An arginine on a short helix, flanked by nonpolar side chains and close to a loop bearing an aspartate, marks this site on linear gramicidin synthase subunit B from Actinomycetes. The target sequence may be just one domain of that protein, and the binder is an antibody Fv. All structures and effects on binding described here are predictions, with nothing measured.

Target: MIRGPAWFRRRRLERELTEVWCAVLRRERIGRTDRFADLGGDSIAAVRIVNALADRLGTDLSVRVLLETQTVAGMAERVLAPGDGEAGP

Starting Fv: VH: EVKLVESGGGLVKLGGSLKLSCAASGFTFSDYNMSWVRQTPEKRLELVAAIRYSGGTTYYPDTVKGLFTISRDNAKNTLYLQMSRLKSEDTALYYCTRPIDEEFAPNYLAYWGQGTSVTVSS VL: DIVLTQSTSSLSASLGDRVTITCRASQDLYSFLSWYQQRPDGTVKLLIYYASSLESGVPSRFSGSGSGTDYSLTITNLEQEDIATYFCQQAGSLIVFTFGGGTKLEIK

Here is the predicted structure of the unmutated complex.
């Protein structure tokens, strides 16, 4: 997992998320508040992003976290919120 | 043809241990996430353990966390479930499962074994 | 945790009938839902994935529908071999999933 103070962990996580989103969505740049749907994201892309993140971060993520939060910033916030970031197993 | 064959079930006393095996064939085992699903006497289906294709990431529900261990031997095409400190509520039919091939649907369980029965008695 | 509720635990119907089995989720599933048939001998078969996609080898009289929190499995022209218990399952992540309580279908 990402280590350090909360602000460093969030910035590091957002960088990791942005890199994966860019790779899957085939974009050179994605802003932290750009919406997944507006970037052309669909359910296939969402699964690919979550799968790539699971490998990078060593953790399982729900596709629902991405689809509910729609943004890199929102996804990072949900991931870093222990116990509250997932709706189910 | 994809085939999953579970074994190692049986009768075990409260607090005992048991190791289940699932022999896989007909596909490249090391490419797939695998899971153990149990069916209770009340006929409810529950995920009890899952493991990613590499063996690096595992999942357990809180009910068995710290008690069950899923592992895989990709060289032997075999999935394992080590169960410890067994309770009466662990009595169930245990299935080995593999998802469909579709890249966006890893949790859709296209292949199930026949199941191996575990009965925990006092 | 996502809870899946199959409000009907047992259902009786006649050969040739059209039956609908429902599954309600505690949260939006974004169509990440599957349906399984468990025959009386215990064999389990995937019928429907991604809410409405028919798995290979499954008869076209089976269909899935729904979105959001409400999903259905429909069987038309009911046949004797359709006697089984039907489960919905949510696929919320790559390795974590939960099941509904099941609906047992019997032929009158």
């Amino acid at each position: 997992m990402i280590r350090g103070p909360a602000w460093f962990r969030r910035r590091r996580l957002e960088r990791e998320l942005t890199e994966v989103w860019c790779a899957v969505l085939r974009r050179e740049r994605i802003g932290r508040t750009d919406r997944f749907a507006d970037l052309g994201g669909d359910s296939i892309a969402a699964v690919r992003i979550v799968n790539a993140l699971a490998d990078r971060l060593g953790t399982d993520l729900s596709v629902r976290v991405l689809l509910e939060t729609q943004t890199v910033a929102g996804m990072a916030e949900r991931v870093l919120a222990p116990g509250d970031g997932e709706a189910g197993p | 043809e994809v085939k999953l064959v579970e074994s190692g079930g049986g009768l075990v006393k409260l607090g005992g241990s048991l190791k289940l095996s699932c022999a896989a064939s007909g596909f490249t085992f090391s490419d797939y996430n695998m899971s153990w699903v149990r069916q209770t006497p009340e006929k409810r289906l529950e995920l009890v353990a899952a493991i990613r294709y590499s063996g690096g990431t595992t999942y357990y529900p809180d009910t068995v966390k710290g008690l069950f261990t899923i592992s895989r031997d990709n060289a032997k095409n075999t999935l394992y479930l080590q169960m410890s400190r067994l309770k009466s509520e662990d009595t169930a039919l245990y299935y080995c499962t593999r998802p469909i091939d579709e890249e966006f649907a890893p949790n859709y369980l296209a292949y199930w074994g026949q199941g191996t029965s575990v009965t925990v008695s006092s | 945790d996502i809870v899946l509720t199959q409000s009907t635990s047992s259902l009786s119907a006649s050969l040739g009938d059209r039956v609908t089995i429902t599954c309600r989720a505690s949260q939006d599933l974004y169509s990440f839902l599957s349906w399984y048939q468990q025959r009386p001998d215990g064999t389990v078969k995937l019928l429907i994935y991604y809410a409405s996609s028919l798995e290979s080898g499954v008869p076209s009289r089976f269909s899935g529908s729904g979105s959001g929190t409400d999903y259905s499995l429909t069987i038309t022209n009911l046949e004797q071999e359709d006697i089984a218990t039907y489960f919905c399952q949510q696929a919320g992540s790559l390795i974590v999933f939960t099941f509904g309580g099941g609906t047992k279908l019997e032929i009158k």

Numbering runs sequentially along each chain, not by an antibody scheme. Binder residues are labelled heavy-chain or light-chain, and their contact partners belong to the target. Each round mutates the template, the best design so far.

Round 1 combines heavy-chain T57L, at a residue grazing G58, with light-chain Y30M, whose CDR-L1 ring rests against R64, L67 and E68. The pair underperforms the template in silico and yields no reliable pose. Flexible methionine may cover that patch less well than a flat ring, though either mutation could be responsible.

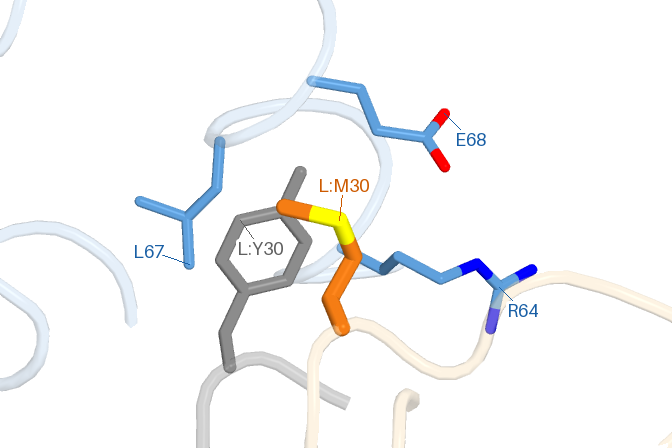
Light-chain Y30M beside R64, L67 and E68, with the old side chain gray, the new one orange and target residues blue. The close-ups each come from a single predicted structure, whose polar contacts are dashed; the description keeps to bonds found in a majority of the models.

Round 2 tests light-chain Y50I, replacing a CDR-L2 tyrosine that lies against S43 and hydrogen-bonds to it. By the model, the variant is less likely to bind. Its placement is uncertain, but isoleucine lacks both the ring and the hydroxyl that probably suit this small polar partner.

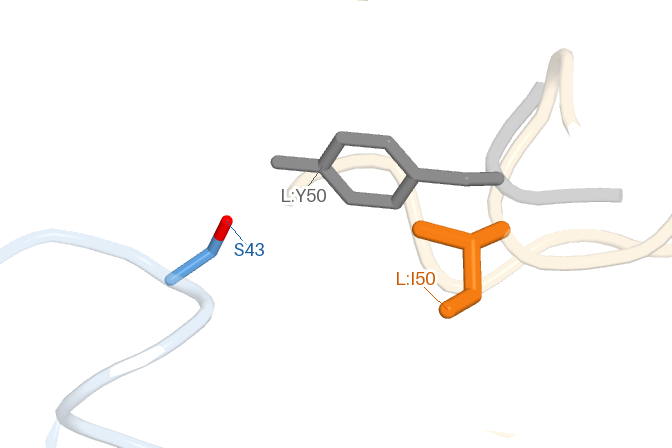
Light-chain Y50I with S43.

In round 3, heavy-chain Y53R replaces a hydrogen-bond partner of D55, and light-chain L94H replaces a CDR-L3 leucine nestled against V50 and N51. This design scores below the template, with no dependable pose. Arginine could in principle pair with D55, so the more polar histidine near V50 is a plausible, unproven cause.

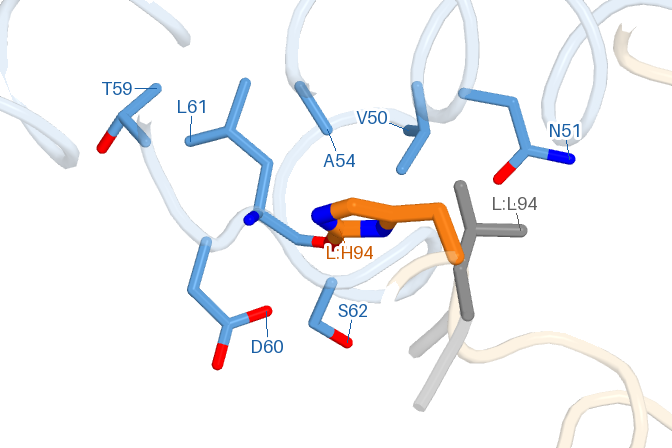
Light-chain L94H among V50, N51, A54 and T59 through S62.

Round 4 changes the same leucine with light-chain L94Y and adds light-chain S93H, at a serine hydrogen-bonded to D60. The variant underperforms in silico, and the model cannot place it with confidence. Adjacent rings may be too bulky for this part of CDR-L3.

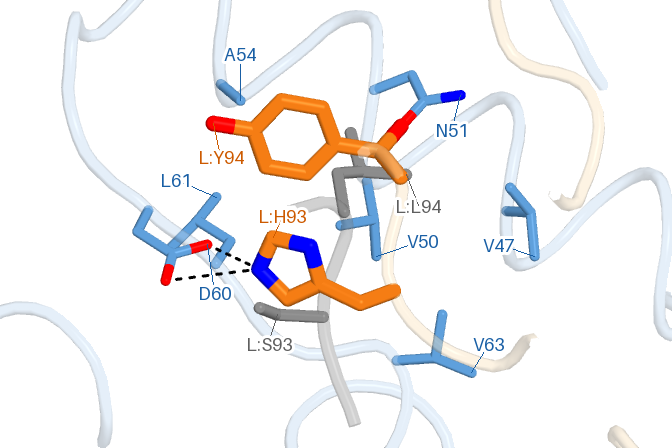
Light-chain L94Y and S93H near V47, V50, N51, A54, D60, L61 and V63.

Round 5 pairs heavy-chain E103F, at a CDR-H3 glutamate that brushes R48, with light-chain S31E, which has no consistent partner. Binding becomes less likely, by the model. No trustworthy pose emerges, and such faint starting contacts explain little.

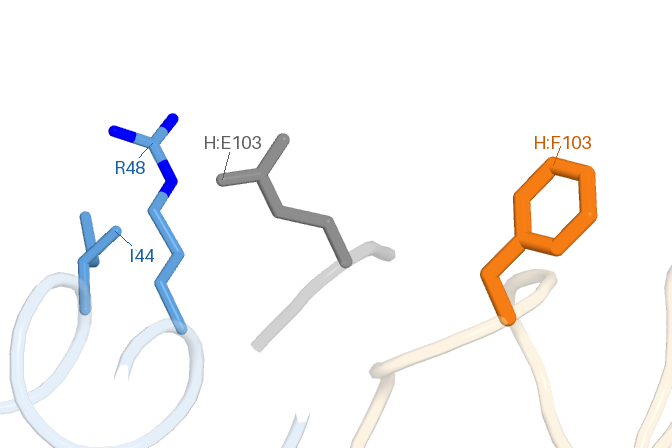
Heavy-chain E103F near I44 and R48, laid onto the template's pose.

Round 6 brings heavy-chain F104Q, whose old ring leans on V47, and light-chain Y30F, at the tyrosine covering R64, L67 and E68. Together they outperform the template in silico, and both are kept. Heavy-chain Q104 makes a backbone hydrogen bond to N51, while light-chain F30 preserves the tyrosine's packing. The ring therefore seems to matter more than its hydroxyl, though neither mutation can be credited alone.

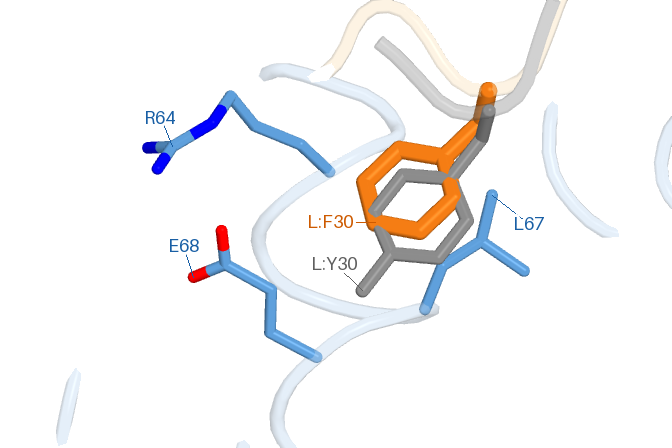
Light-chain Y30F against R64, L67 and E68.

In round 7, heavy-chain Y53K and light-chain V96D alter residues that by now have no lasting target contact. The design scores above the template and replaces it. The lysine still finds no partner, but light-chain D96 sits against S62 and hydrogen-bonds to it. A carboxylate plausibly suits that hydroxyl better than valine does, although the lysine may also contribute.

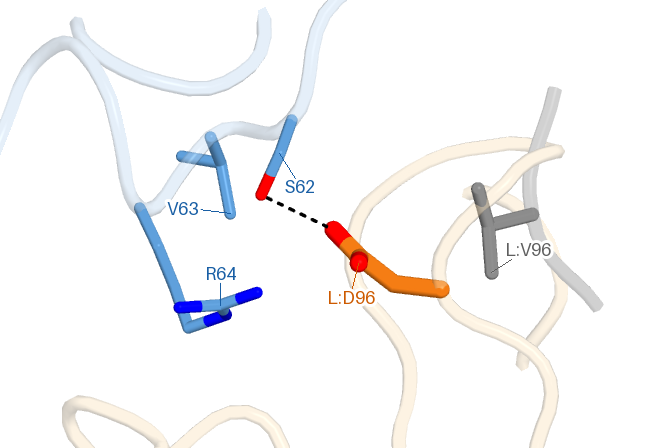
Light-chain V96D beside S62, V63 and R64.

Round 8 makes only light-chain L94N, at a leucine that now just skims D60. The model finds this variant far less likely to bind and cannot settle on a pose. So slight a contact does not explain the drop. Asparagine is similar in size but polar, suggesting that leucine's nonpolar character helps support the loop.

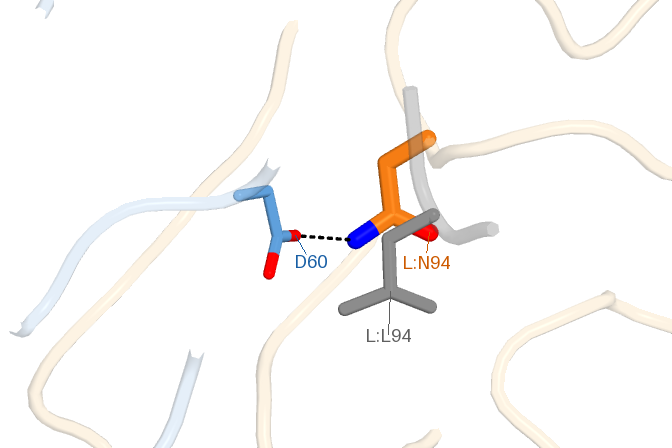
Light-chain L94N with D60.

Round 9 tries light-chain S93W, where the serine lightly touches L61, S62 and V63. It scores far below the template. There is no reliable pose to inspect, but tryptophan probably cannot fit where serine approaches the target so closely.

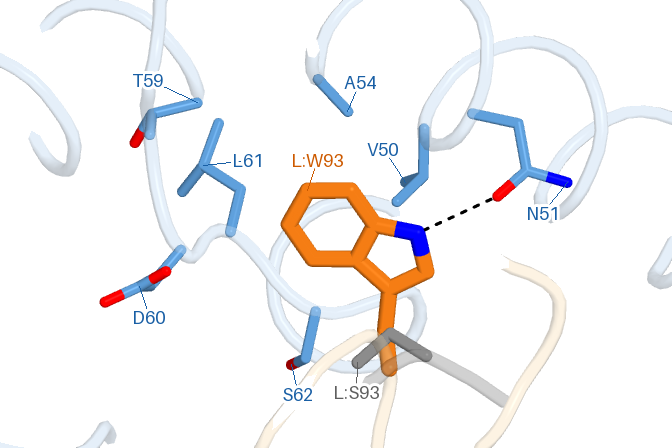
Light-chain S93W among V50, N51, A54 and T59 through S62.

Round 10 introduces heavy-chain N107T, at a CDR-H3 position with no regular partner. The variant is more likely to bind, by the model, and becomes the template. Threonine makes no steady contact either, but the pose shifts. Heavy-chain R52 now hydrogen-bonds to the T59 backbone, heavy-chain Y59 meets D60, and heavy-chain E103 meets N51. Light-chain Q27 loses its hydrogen bond to R64, and light-chain F32 leaves S43. The benefit appears indirect, perhaps through the shape of CDR-H3.

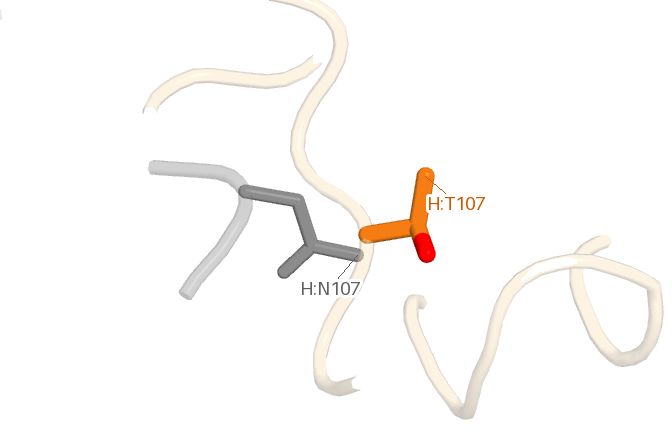
Heavy-chain N107T, with no target residue close enough to draw.

Round 11 combines light-chain L29E, on the fringe of R64, with light-chain F32G, whose ring covers V47, V63 and L67. The pair underperforms badly in silico and gives no credible pose. Glycine would leave that hydrophobic patch uncovered, a likely cost, though the new charge may also interfere.

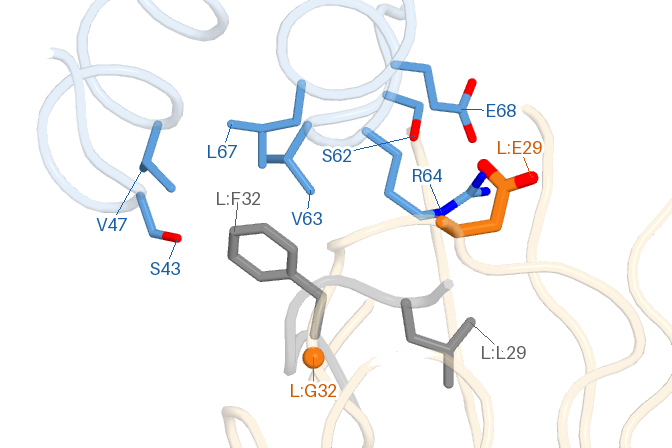
Light-chain F32G and L29E near S43, V47, S62 through R64, L67 and E68, laid onto the template's pose.

In round 12, heavy-chain Y59N replaces a tyrosine that lies on D60 and hydrogen-bonds to its backbone. Light-chain L94K changes a residue whose own backbone bonds to D60. The result scores far below the template, and its placement is unresolved. Lysine beside an aspartate guarantees nothing, and losing the tyrosine's reach or the leucine's nonpolar bulk could outweigh any attraction.

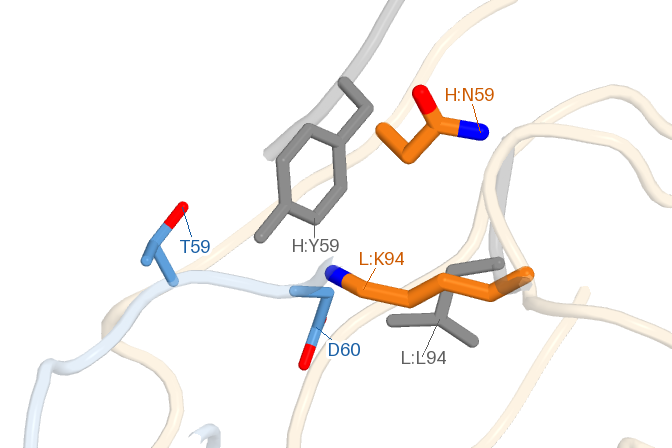
Light-chain L94K and heavy-chain Y59N around T59 and D60.

Round 13 joins light-chain Q90E, at a glutamine hydrogen-bonded to R64, with light-chain I95A, at an isoleucine grazing D60. This variant outperforms the template in silico, so both mutations carry forward. Light-chain E90 forms a salt bridge with R64 and light-chain A95 makes a backbone hydrogen bond to D60, while light-chain D96 loses contact with S62. Charge pairing and a closer approach by the smaller alanine may both help.

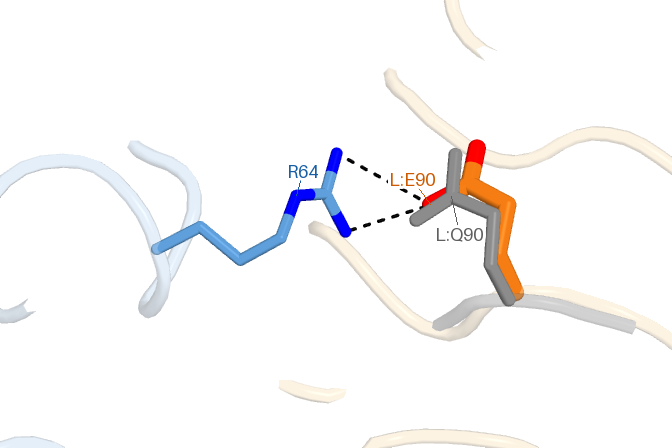
Light-chain Q90E with R64.

Round 14 tests heavy-chain T58I, which has no stable partner, with light-chain L29V, at the edge of R64. By the model, binding is far less likely. The isoleucine only brushes D60, and the valine still skims R64. Light-chain L94 gains packing against D60, but heavy-chain Y59 loses its own, heavy-chain E103 leaves N51, and light-chain S93 loses its hydrogen bond to D60. Peripheral mutations can apparently unsettle their neighbours.

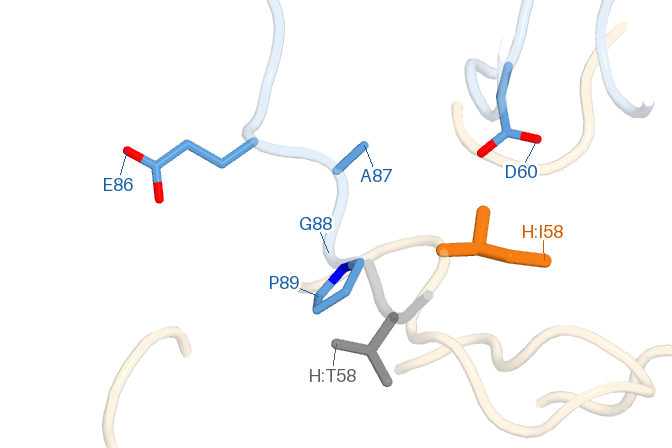
Heavy-chain T58I near D60 and E86 through P89.

Round 15 makes heavy-chain A105S, at a residue whose backbone bonds to N51, and light-chain E90Q, reverting the salt-bridge partner of R64. The design scores about level with the template, which stays. Serine keeps the backbone bond and adds a hydrogen bond to the V63 backbone, while glutamine hardly reaches R64. Gain and loss may cancel, or both may be small.

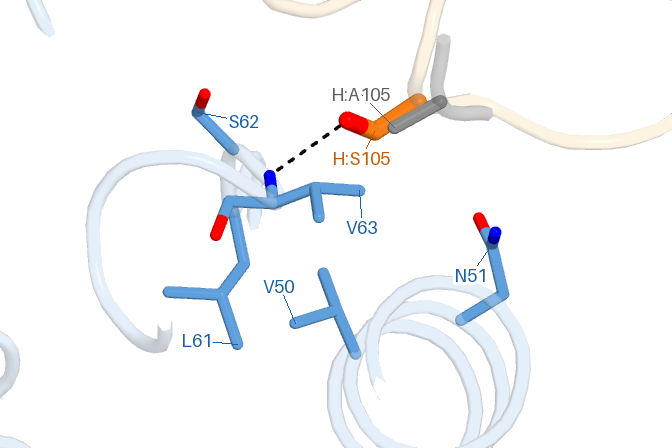
Heavy-chain A105S among V50, N51 and L61 through V63.

In round 16, heavy-chain E103Q neutralizes a glutamate that rests on N51 near the like-charged D55. Light-chain L94V shortens the leucine whose backbone bonds to D60. The pair underperforms in silico. Both contacts survive and the like-charge pairing disappears, but light-chain F32 loses L67. Valine may support CDR-L3 less well than leucine, though the glutamine could share the blame.

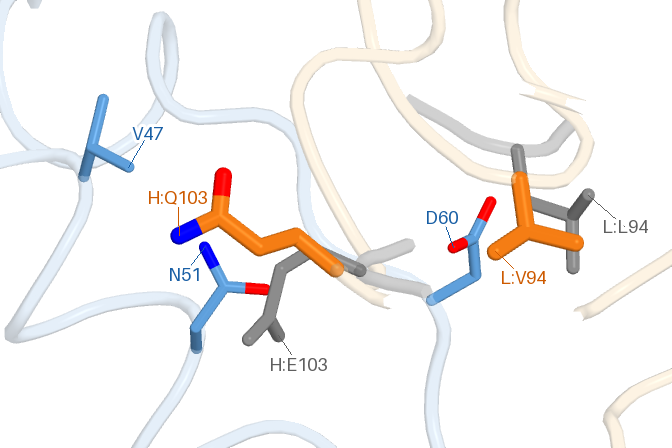
Heavy-chain E103Q and light-chain L94V with V47, N51 and D60.

Round 17 tries light-chain S93L, at the serine that now hydrogen-bonds to D60 and sits against S62. It scores far below the template, with no convincing pose. Leucine cannot make the hydroxyl's bond and, like histidine and tryptophan, is probably too large.

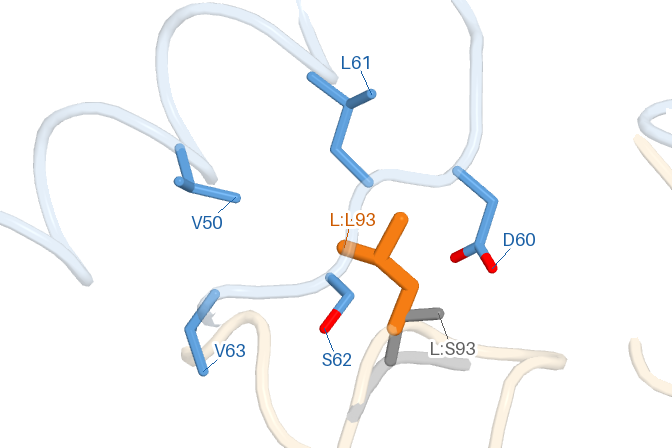
Light-chain S93L near V50 and D60 through V63, laid onto the template's pose.

The best design is the round 13 template, carrying heavy-chain Y53K, F104Q and N107T and light-chain Y30F, Q90E, I95A and V96D. It scores far above the starting Fv, and its interface is predicted with confidence.

Final Fv: VH: EVKLVESGGGLVKLGGSLKLSCAASGFTFSDYNMSWVRQTPEKRLELVAAIRKSGGTTYYPDTVKGLFTISRDNAKNTLYLQMSRLKSEDTALYYCTRPIDEEQAPTYLAYWGQGTSVTVSS VL: DIVLTQSTSSLSASLGDRVTITCRASQDLFSFLSWYQQRPDGTVKLLIYYASSLESGVPSRFSGSGSGTDYSLTITNLEQEDIATYFCQEAGSLADFTFGGGTKLEIK

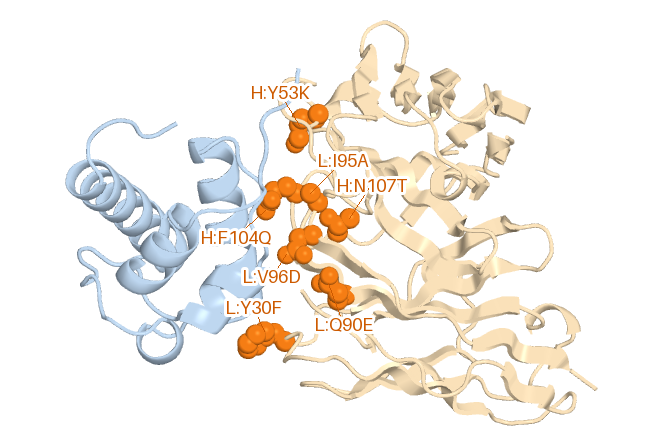
The final complex, with the target pale blue, the binder pale orange and side chains that differ from the start as orange spheres.

On this target, the predictions favor aromatic rings at light-chain positions 30 and 32 over V47, V63, L67 and the side chains of R64 and E68, with light-chain Y50 hydrogen-bonding to S43. Acidic light-chain E90 and D96 both pair with R64 in the final model, though neither is tested alone. Around D60, the favored arrangement is a small hydroxyl-bearing residue at light-chain 93, leucine at light-chain 94, backbone bonds from light-chain L94 and A95, and a tyrosine at heavy-chain 59.

Heavy-chain R52 supplies the positive charge for D55, while heavy-chain Q104 hydrogen-bonds to N51 and the L61 backbone. Threonine at heavy-chain 107 is favored despite making no steady contact. The predictions argue against enlarging light-chain S93, replacing light-chain L94, stripping the light-chain contact rings, or assuming that a residue with little contact is free to change.